Interviewer: The target is 6-carboxy-5,6,7,8-tetrahydropterin synthase from Flammeovirgaceae.

Target sequence: MKIFKSYTFEAAHFLPHMPEGHPCRRIHGHSWKMELHFDGELVMPYEWLIDFHEIDTAVDPIYKILDHNFLNEVEGLENPTSEVISIWVWNKVKAKLPALYKVVIFETPEAGSEYLGE

Starting binder: GRELIPERIVDEFEELMKRVYPGAEFLLMFFINPRGEIYEFMLVIPKGVSLEDAKRVAEEFARKHNLEVSVKEGKAILFLRPRRRR

Co-folded model of the target and the binder:
């Protein structure tokens, strides 16, 4: 059985090419989407793979780090590409939720990265 | 559907903070939708500026422009976004 859960967070990251040297540097942020994908067998008696609330509890600490933050200042996200963020998320969650098989990070609605571990 | 913030309001806020705290270097970040329209902005408060004083100044500005202010827990970062009705 495969299930997934998604989260939307607001985060700013460094723009490597600023067109003009303004006195106050302006950095852009936007909405990001994170998907966690799980593979496993149904657990009796509830016949679910994992309680969605258990997923939320495991994710909450990393969500609070990512959401409404400047990602470049987060340890391990000094170069916050969707690829790097997906690996960072995997490394924080996989031990808590062993059924995790894929992390997807959307930097925009049209573009993102998938990390399957290793 | 998010309510938007005119760019001039963000510019007015930046000018206010520069006037109230001359010589302070603020890092302004604004969050944009796919059309480049601003729906929220944030300000990193530099060392040497009181977070509580800056929050109070920001709250007065926000009230005048139907915005609300929040603080990221454990950080010197203020966020301004449109005030939700009710």
């Amino acid at each position: 059985m495969k299930i997934f859960k998604s989260y939307t967070f607001e985060a700013a990251h460094f723009l490597p090419h600023m067109p003009e040297g303004h006195p106050c540097r302006r950095i852009h942020g936007h909405s990001w989407k994170m998907e966690l994908h799980f593979d496993g067998e149904l657990v009796m008696p509830y016949e679910w793979l994992i309680d969605f609330h258990e997923i939320d509890t495991a994710v909450d600490p990393i969500y609070k780090i990512l959401d409404h933050n400047f990602l470049n200042e987060v340890e391990g996200l000094e170069n916050p590409t969707s690829e790097v963020i997906s690996i960072w998320v995997w490394n924080k969650v996989k031990a808590k939720l062993p059924a995790l098989y894929k992390v997807v990070i959307f930097e925009t609605p049209e573009a993102g990265s998938e990390y399957l571990g290793e | 559907g998010r309510e938007l913030i005119p760019e001039r309001i963000v510019d007015e806020f930046e000018e206010l903070m520069k006037r109230v705290y001359p010589g302070a270097e603020f890092l302004l970040m604004f969050f944009i939708n796919p059309r480049g329209e601003i729906y929220e902005f944030m300000l990193v408060i530099p060392k040497g500026v009181s977070l509580e004083d800056a929050k109070r100044v920001a709250e007065e500005f926000a009230r005048k422009h139907n915005l609300e202010v929040s603080v990221k827990e454990g950080k010197a970062i203020l966020f301004l976004r449109p005030r939700r009705r009710r």

Every structure and outcome here comes from computational prediction, with nothing measured in a laboratory.

What happens with F30Q, F31I and V44K in the binder?

Designer: The modelled interface improves greatly, making this mutant the current lead. On strand 1, Gln30 keeps a backbone hydrogen bond to the target's Gly29 but loses the old ring's contacts with Arg26 and His28. Ile31 trades target Ala11 for His30. On strand 2, Lys44 forms a new salt bridge with target Glu73, while the binder's salt bridges to Arg26 disappear. No single substitution can take the credit.

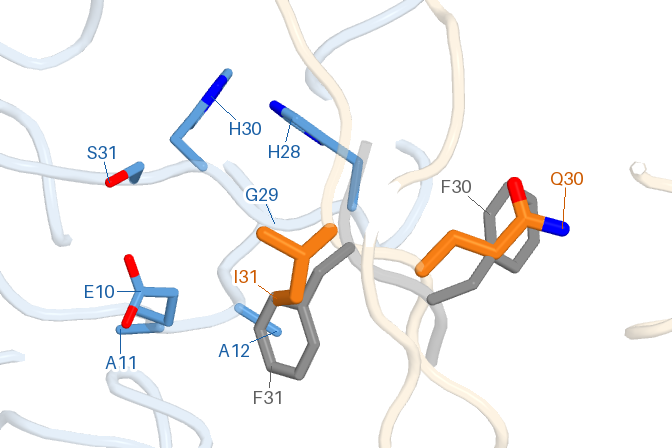
F31I and F30Q near target Glu10, Gly29 and His30, with old side chains gray, new ones orange and target residues blue. The close-ups each come from a single predicted structure, whose polar contacts are dashed; the discussion ignores those that don't recur across predictions.

Interviewer: What about M42L with K75L?

Designer: It comes out far behind in the prediction, with no reliable placement. Met42 on strand 2 rests against the target's His68, and Lys75, in a loop, grazes Asn69. Either change could be responsible.

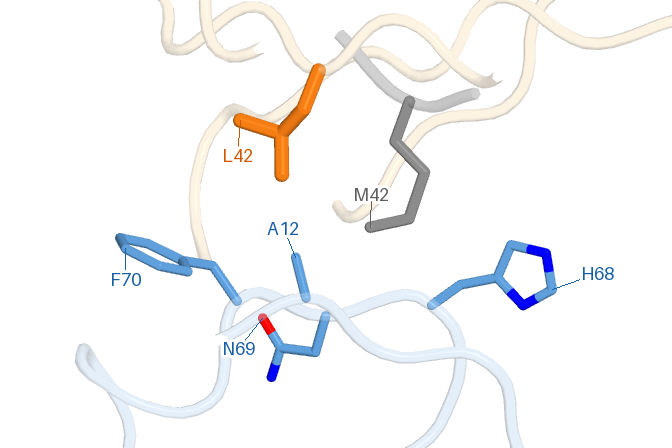
M42L near target Ala12, His68 and Phe70.

Interviewer: And M42T alone?

Designer: This is predicted to weaken binding greatly, again leaving the binding mode uncertain. Methionine's long, flexible chain may fit against target His68 in a way branched side chains cannot.

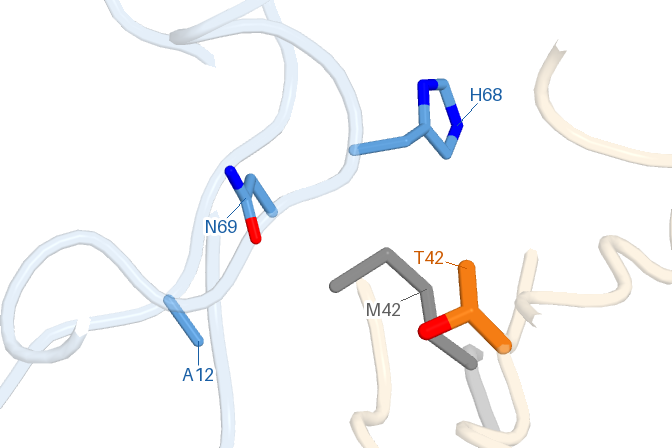
M42T near target Ala12, His68 and Asn69.

Interviewer: How do L27A and F79L fare?

Designer: The modelled interface deteriorates sharply, and no dependable complex emerges. Leu27 on strand 1 meets the target's Ile27 and Phe70, while Phe79 on strand 4 meets His68. Shrinking both probably removes useful nonpolar surface.

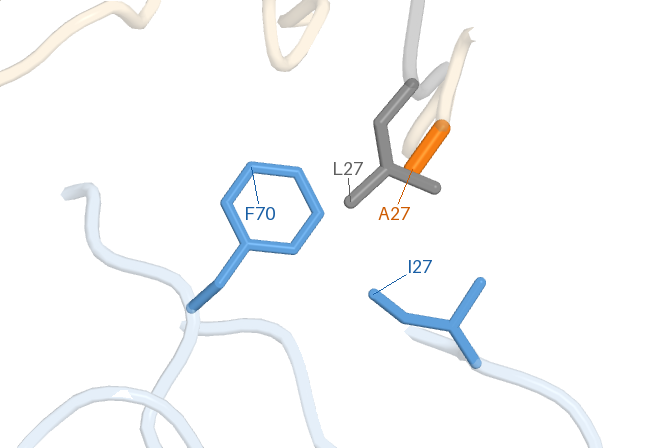
L27A beside target Ile27 and Phe70.

Interviewer: What do R2H and I32Y do?

Designer: The prediction is essentially unchanged, so the current lead stays. His2, in the opening loop, loses arginine's salt bridge to target Glu10. Tyr32 on strand 1 keeps the backbone bond to target Gly29 and adds contact with His28. Loss and gain may cancel.

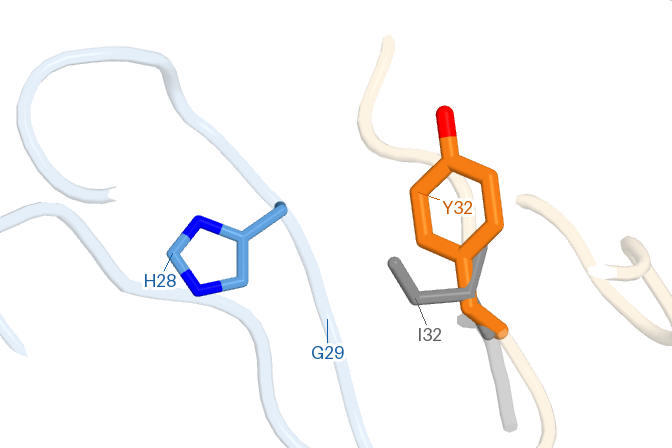
I32Y beside target His28 and Gly29.

Interviewer: And I31F with I32V?

Designer: That mutant comes out behind in the prediction. Phe31 gains the target's Ala11 and Ala12 but loses His30, while Val32 retains the backbone bond to Gly29. Touching more residues need not mean fitting better.

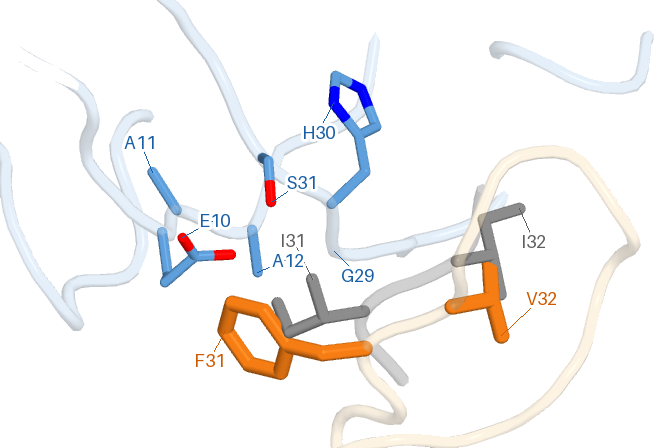
I31F and I32V near target Ala11, Ala12, Gly29 and His30.

Interviewer: What about I32N and K72R?

Designer: They are predicted to strengthen binding, and both enter the current lead. Asn32 preserves the backbone bond to target Gly29. In a binder loop, Arg72 replaces lysine's hydrogen bonds to the backbone of target Lys64 and Asp67 with a salt bridge to Asp67, still lying against His68. Arginine's broad charged tip suits a carboxylate, though its contribution isn't isolated.

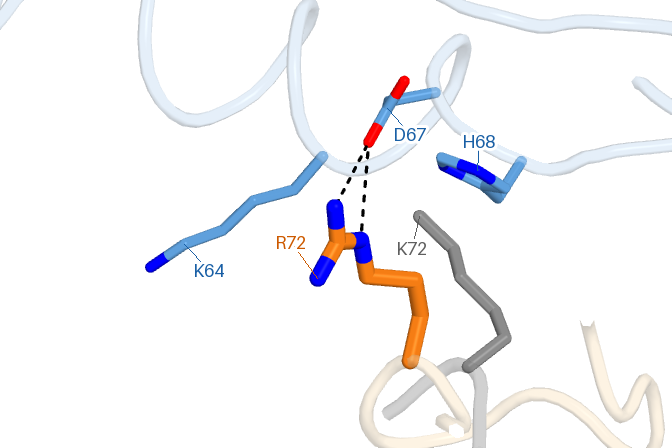
K72R among target Lys64, Asp67 and His68.

Interviewer: How does I31F do alongside P46R?

Designer: The modelled interface deteriorates. Phe31 touches the same target residues as isoleucine, and Arg46 adds a salt bridge to target Glu73 from a previously unengaged loop position. That extra charge pair doesn't guarantee a gain.

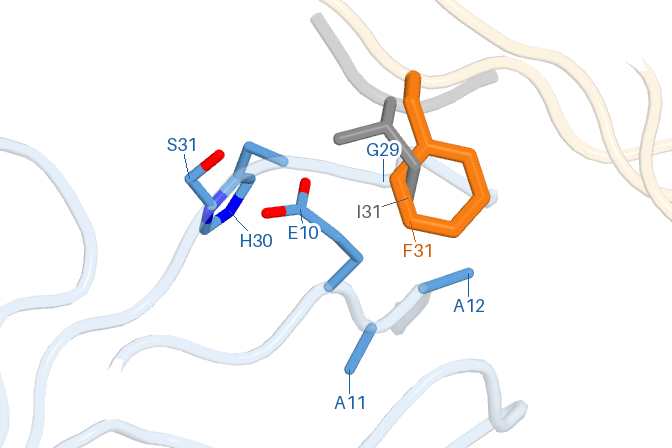
I31F near target Glu10, Ala11, Gly29 and His30.

Interviewer: And M29E, I31A and R72K?

Designer: Predicted binding weakens greatly, with no trustworthy arrangement. Met29 on strand 1 contacts the target's nonpolar Ala12, Ile27 and Phe70, an unlikely home for glutamate. Ala31 offers less bulk, and Lys72 may forfeit the bridge to target Asp67. Any of these could contribute.

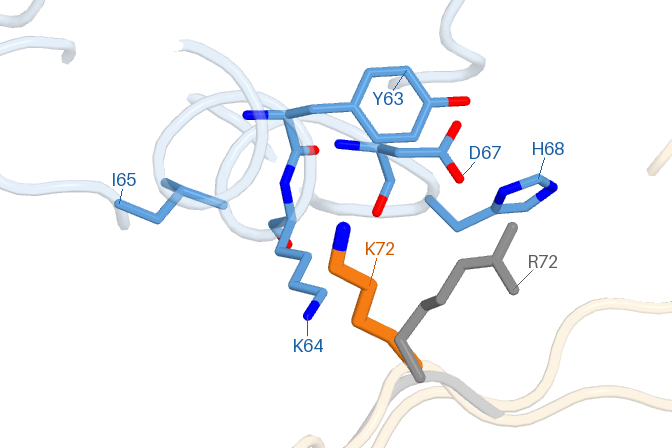
R72K laid onto the earlier design's pose, near target Lys64, Asp67 and His68.

Interviewer: What follows from P34Y, K44M and K75L?

Designer: The mutant falls far behind in the prediction and cannot be placed with confidence. Pro34, in a loop, only brushes the target's Pro109 and Glu110. Lys44 pairs with Glu73, and Lys75 bonds to the target backbone at Lys64, Ile65 and Asp67. Methionine and leucine side chains cannot supply those polar interactions, which may explain the drop.

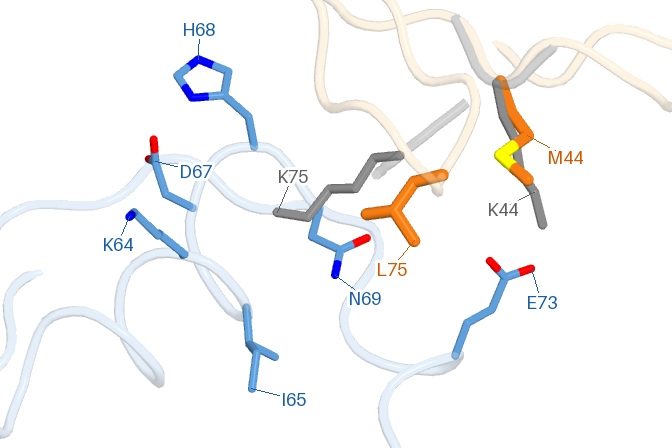
K75L and K44M laid onto the earlier design's pose, near target Lys64, Asp67, Asn69 and Glu73.

Interviewer: What does R2E do?

Designer: It is predicted to weaken binding. Arginine's salt bridge to target Glu10 and hydrogen bond to Ser31 vanish, and Glu2 finds no lasting partner. Since the mutant carrying His2 holds level, a negative charge near Glu10 may matter beyond the lost bridge.

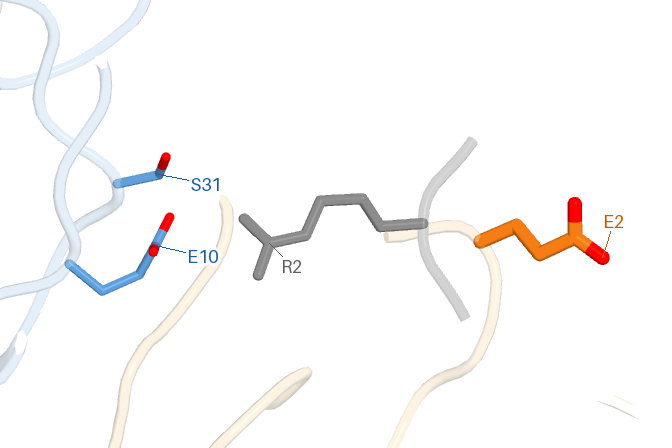
R2E near target Glu10 and Ser31.

Interviewer: And S70G?

Designer: The modelled interface improves, so Gly70 joins the current lead. Neither serine nor glycine at this strand 3 position makes steady contact with the target, so the contacts don't explain the gain.

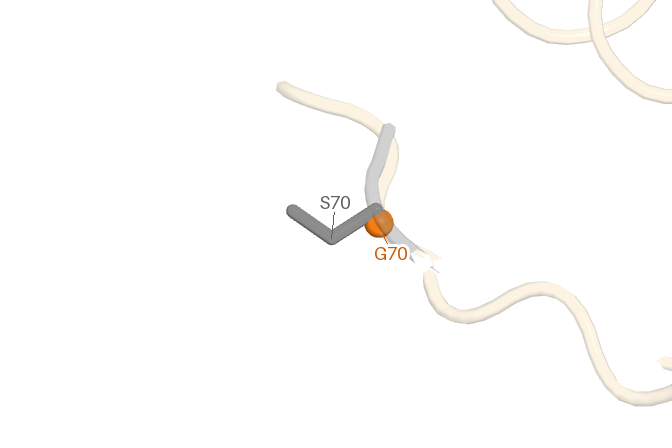
S70G, with no target residue close enough to be drawn.

Interviewer: What about E40R?

Designer: It comes out far behind in the prediction, without a credible docking position. Glu40 on strand 2 sits near the like-charged target Glu10, so reversal might look attractive. But it also hydrogen-bonds to and rests against target His68, a fit arginine probably cannot reproduce.

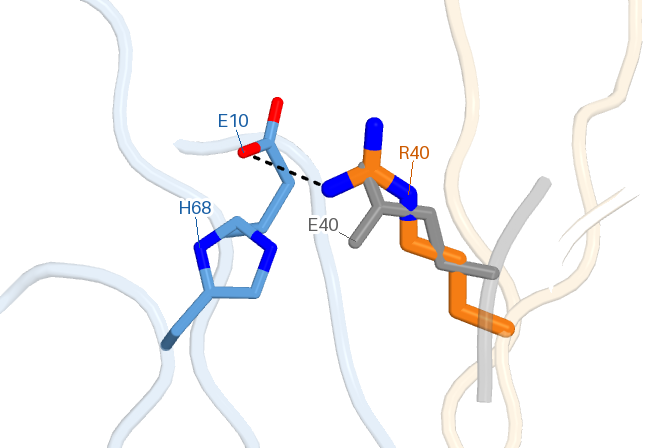
E40R near target Glu10 and His68.

Interviewer: And I31F by itself?

Designer: Predicted binding weakens. The ring touches the same target residues, but the binder's Asn32 loses its backbone bond to target Gly29. Isoleucine's compact, strand-favoring shape may seat this segment better, consistent with the earlier Phe31 mutants.

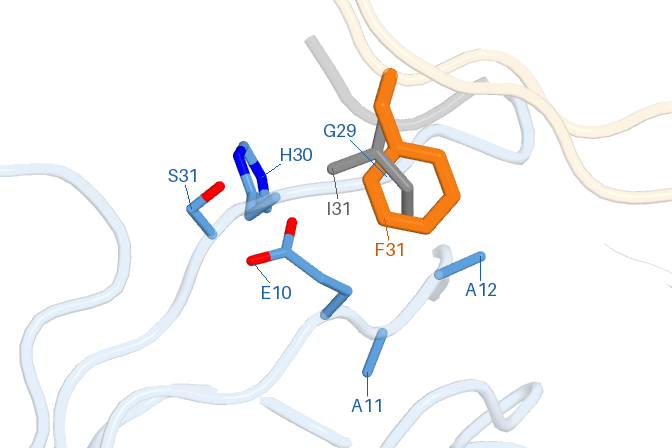
I31F beside target Glu10, Ala11, Gly29 and His30.

Interviewer: How do I31T, E40M and K75V fare?

Designer: The modelled interface deteriorates greatly. Thr31 retains only target Gly29, and Asn32's backbone bond goes. Met40 touches target Glu10 and His68 but loses the hydrogen bond to His68. Val75 stays against target Asn69 without bonding to Lys64's backbone. These losses can't be weighed separately.

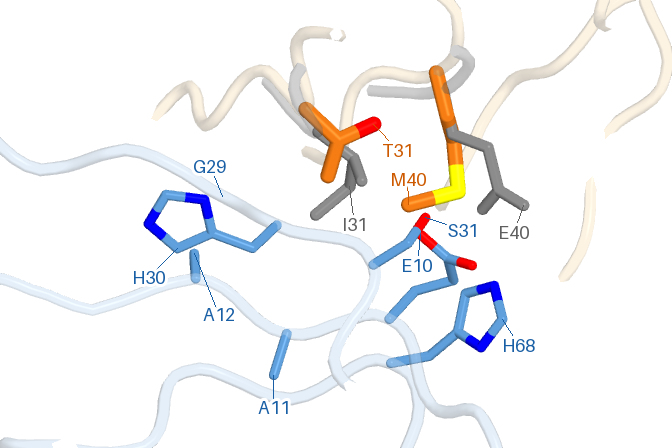
I31T and E40M near target Glu10, Gly29, His30 and His68.

Interviewer: And N32D, R72H and I77V?

Designer: Together they are predicted to weaken binding greatly. Asp32 keeps the backbone bond to target Gly29. His72 bonds to target Lys64's backbone but gives up Asp67 and His68. On strand 4, Val77 loses isoleucine's contact with target Asn69 and merely skims His68. Shorter side chains at 72 and 77 plausibly loosen this patch.

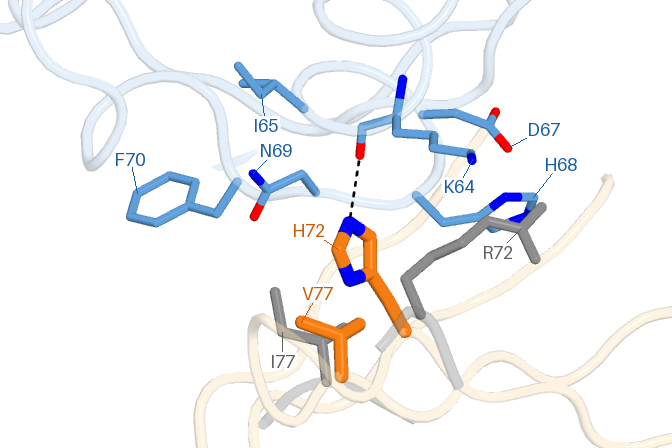
R72H and I77V near target Lys64, Asp67, His68 and Asn69.

Interviewer: What happens with Q30Y?

Designer: The mutant comes out behind in the prediction. Tyr30 makes the same backbone bond to target Gly29 as glutamine, so the contacts offer no explanation.

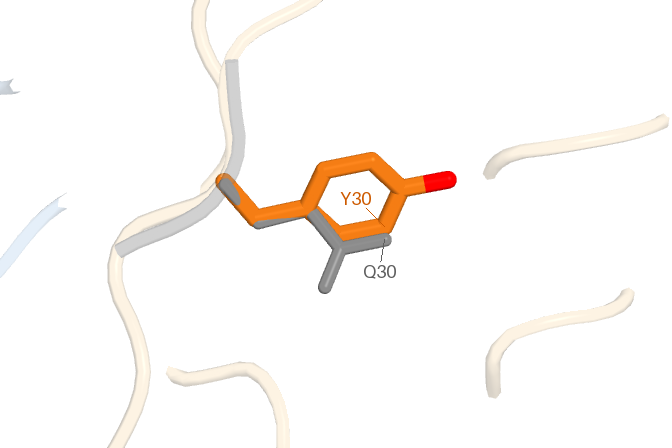
Q30Y, with no target residue close enough to be drawn.

Interviewer: And M29L?

Designer: The modelled interface deteriorates. Leu29 keeps the target's Ala12 and Phe70 but loses Ile27. Methionine's longer reach seems to span this nonpolar patch better.

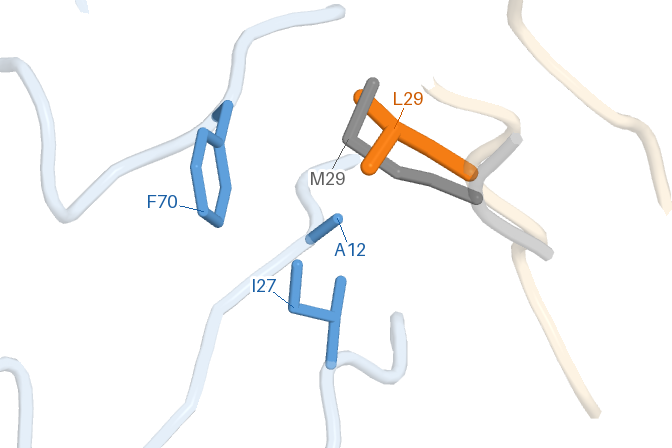
M29L among target Ala12, Ile27 and Phe70.

Interviewer: Which design is best overall, and what does this target want?

Designer: The current lead, carrying F30Q, F31I, I32N, V44K, S70G and K72R, comes out far ahead of the start in the prediction, with a confidently modelled interface.

Final binder: GRELIPERIVDEFEELMKRVYPGAEFLLMQINNPRGEIYEFMLKIPKGVSLEDAKRVAEEFARKHNLEVGVREGKAILFLRPRRRR

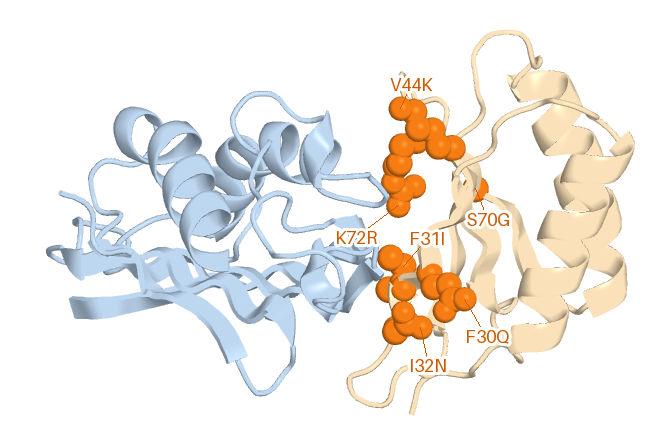
The whole final complex, with the target pale blue, the binder pale orange and side chains that differ from the start as orange spheres.

Designer: The predictions favor a binder strand whose backbone bonds to target Gly29 from positions 30 and 32, with glutamine preferred to tyrosine at 30 and isoleucine to phenylalanine at 31. Nonpolar Leu27 and Met29 cover the target's Ile27 and Phe70. Around target His68, they favor the binder's Glu40, Met42 and Phe79, with Ile77 against neighboring Asn69.

Long, positive binder side chains supply the polar links: Arg2 to target Glu10, Lys44 to Glu73, Arg72 to Asp67 and Lys75 to the backbone of Lys64. Gly70 is favored for reasons the contacts don't show. Support for positions 27, 44, 72, 75, 77 and 79 comes only from combined substitutions.

The predictions argue against a negative charge at binder position 2, arginine at 40, branched replacements for either interface methionine, and trimming the nonpolar side chains that meet the target.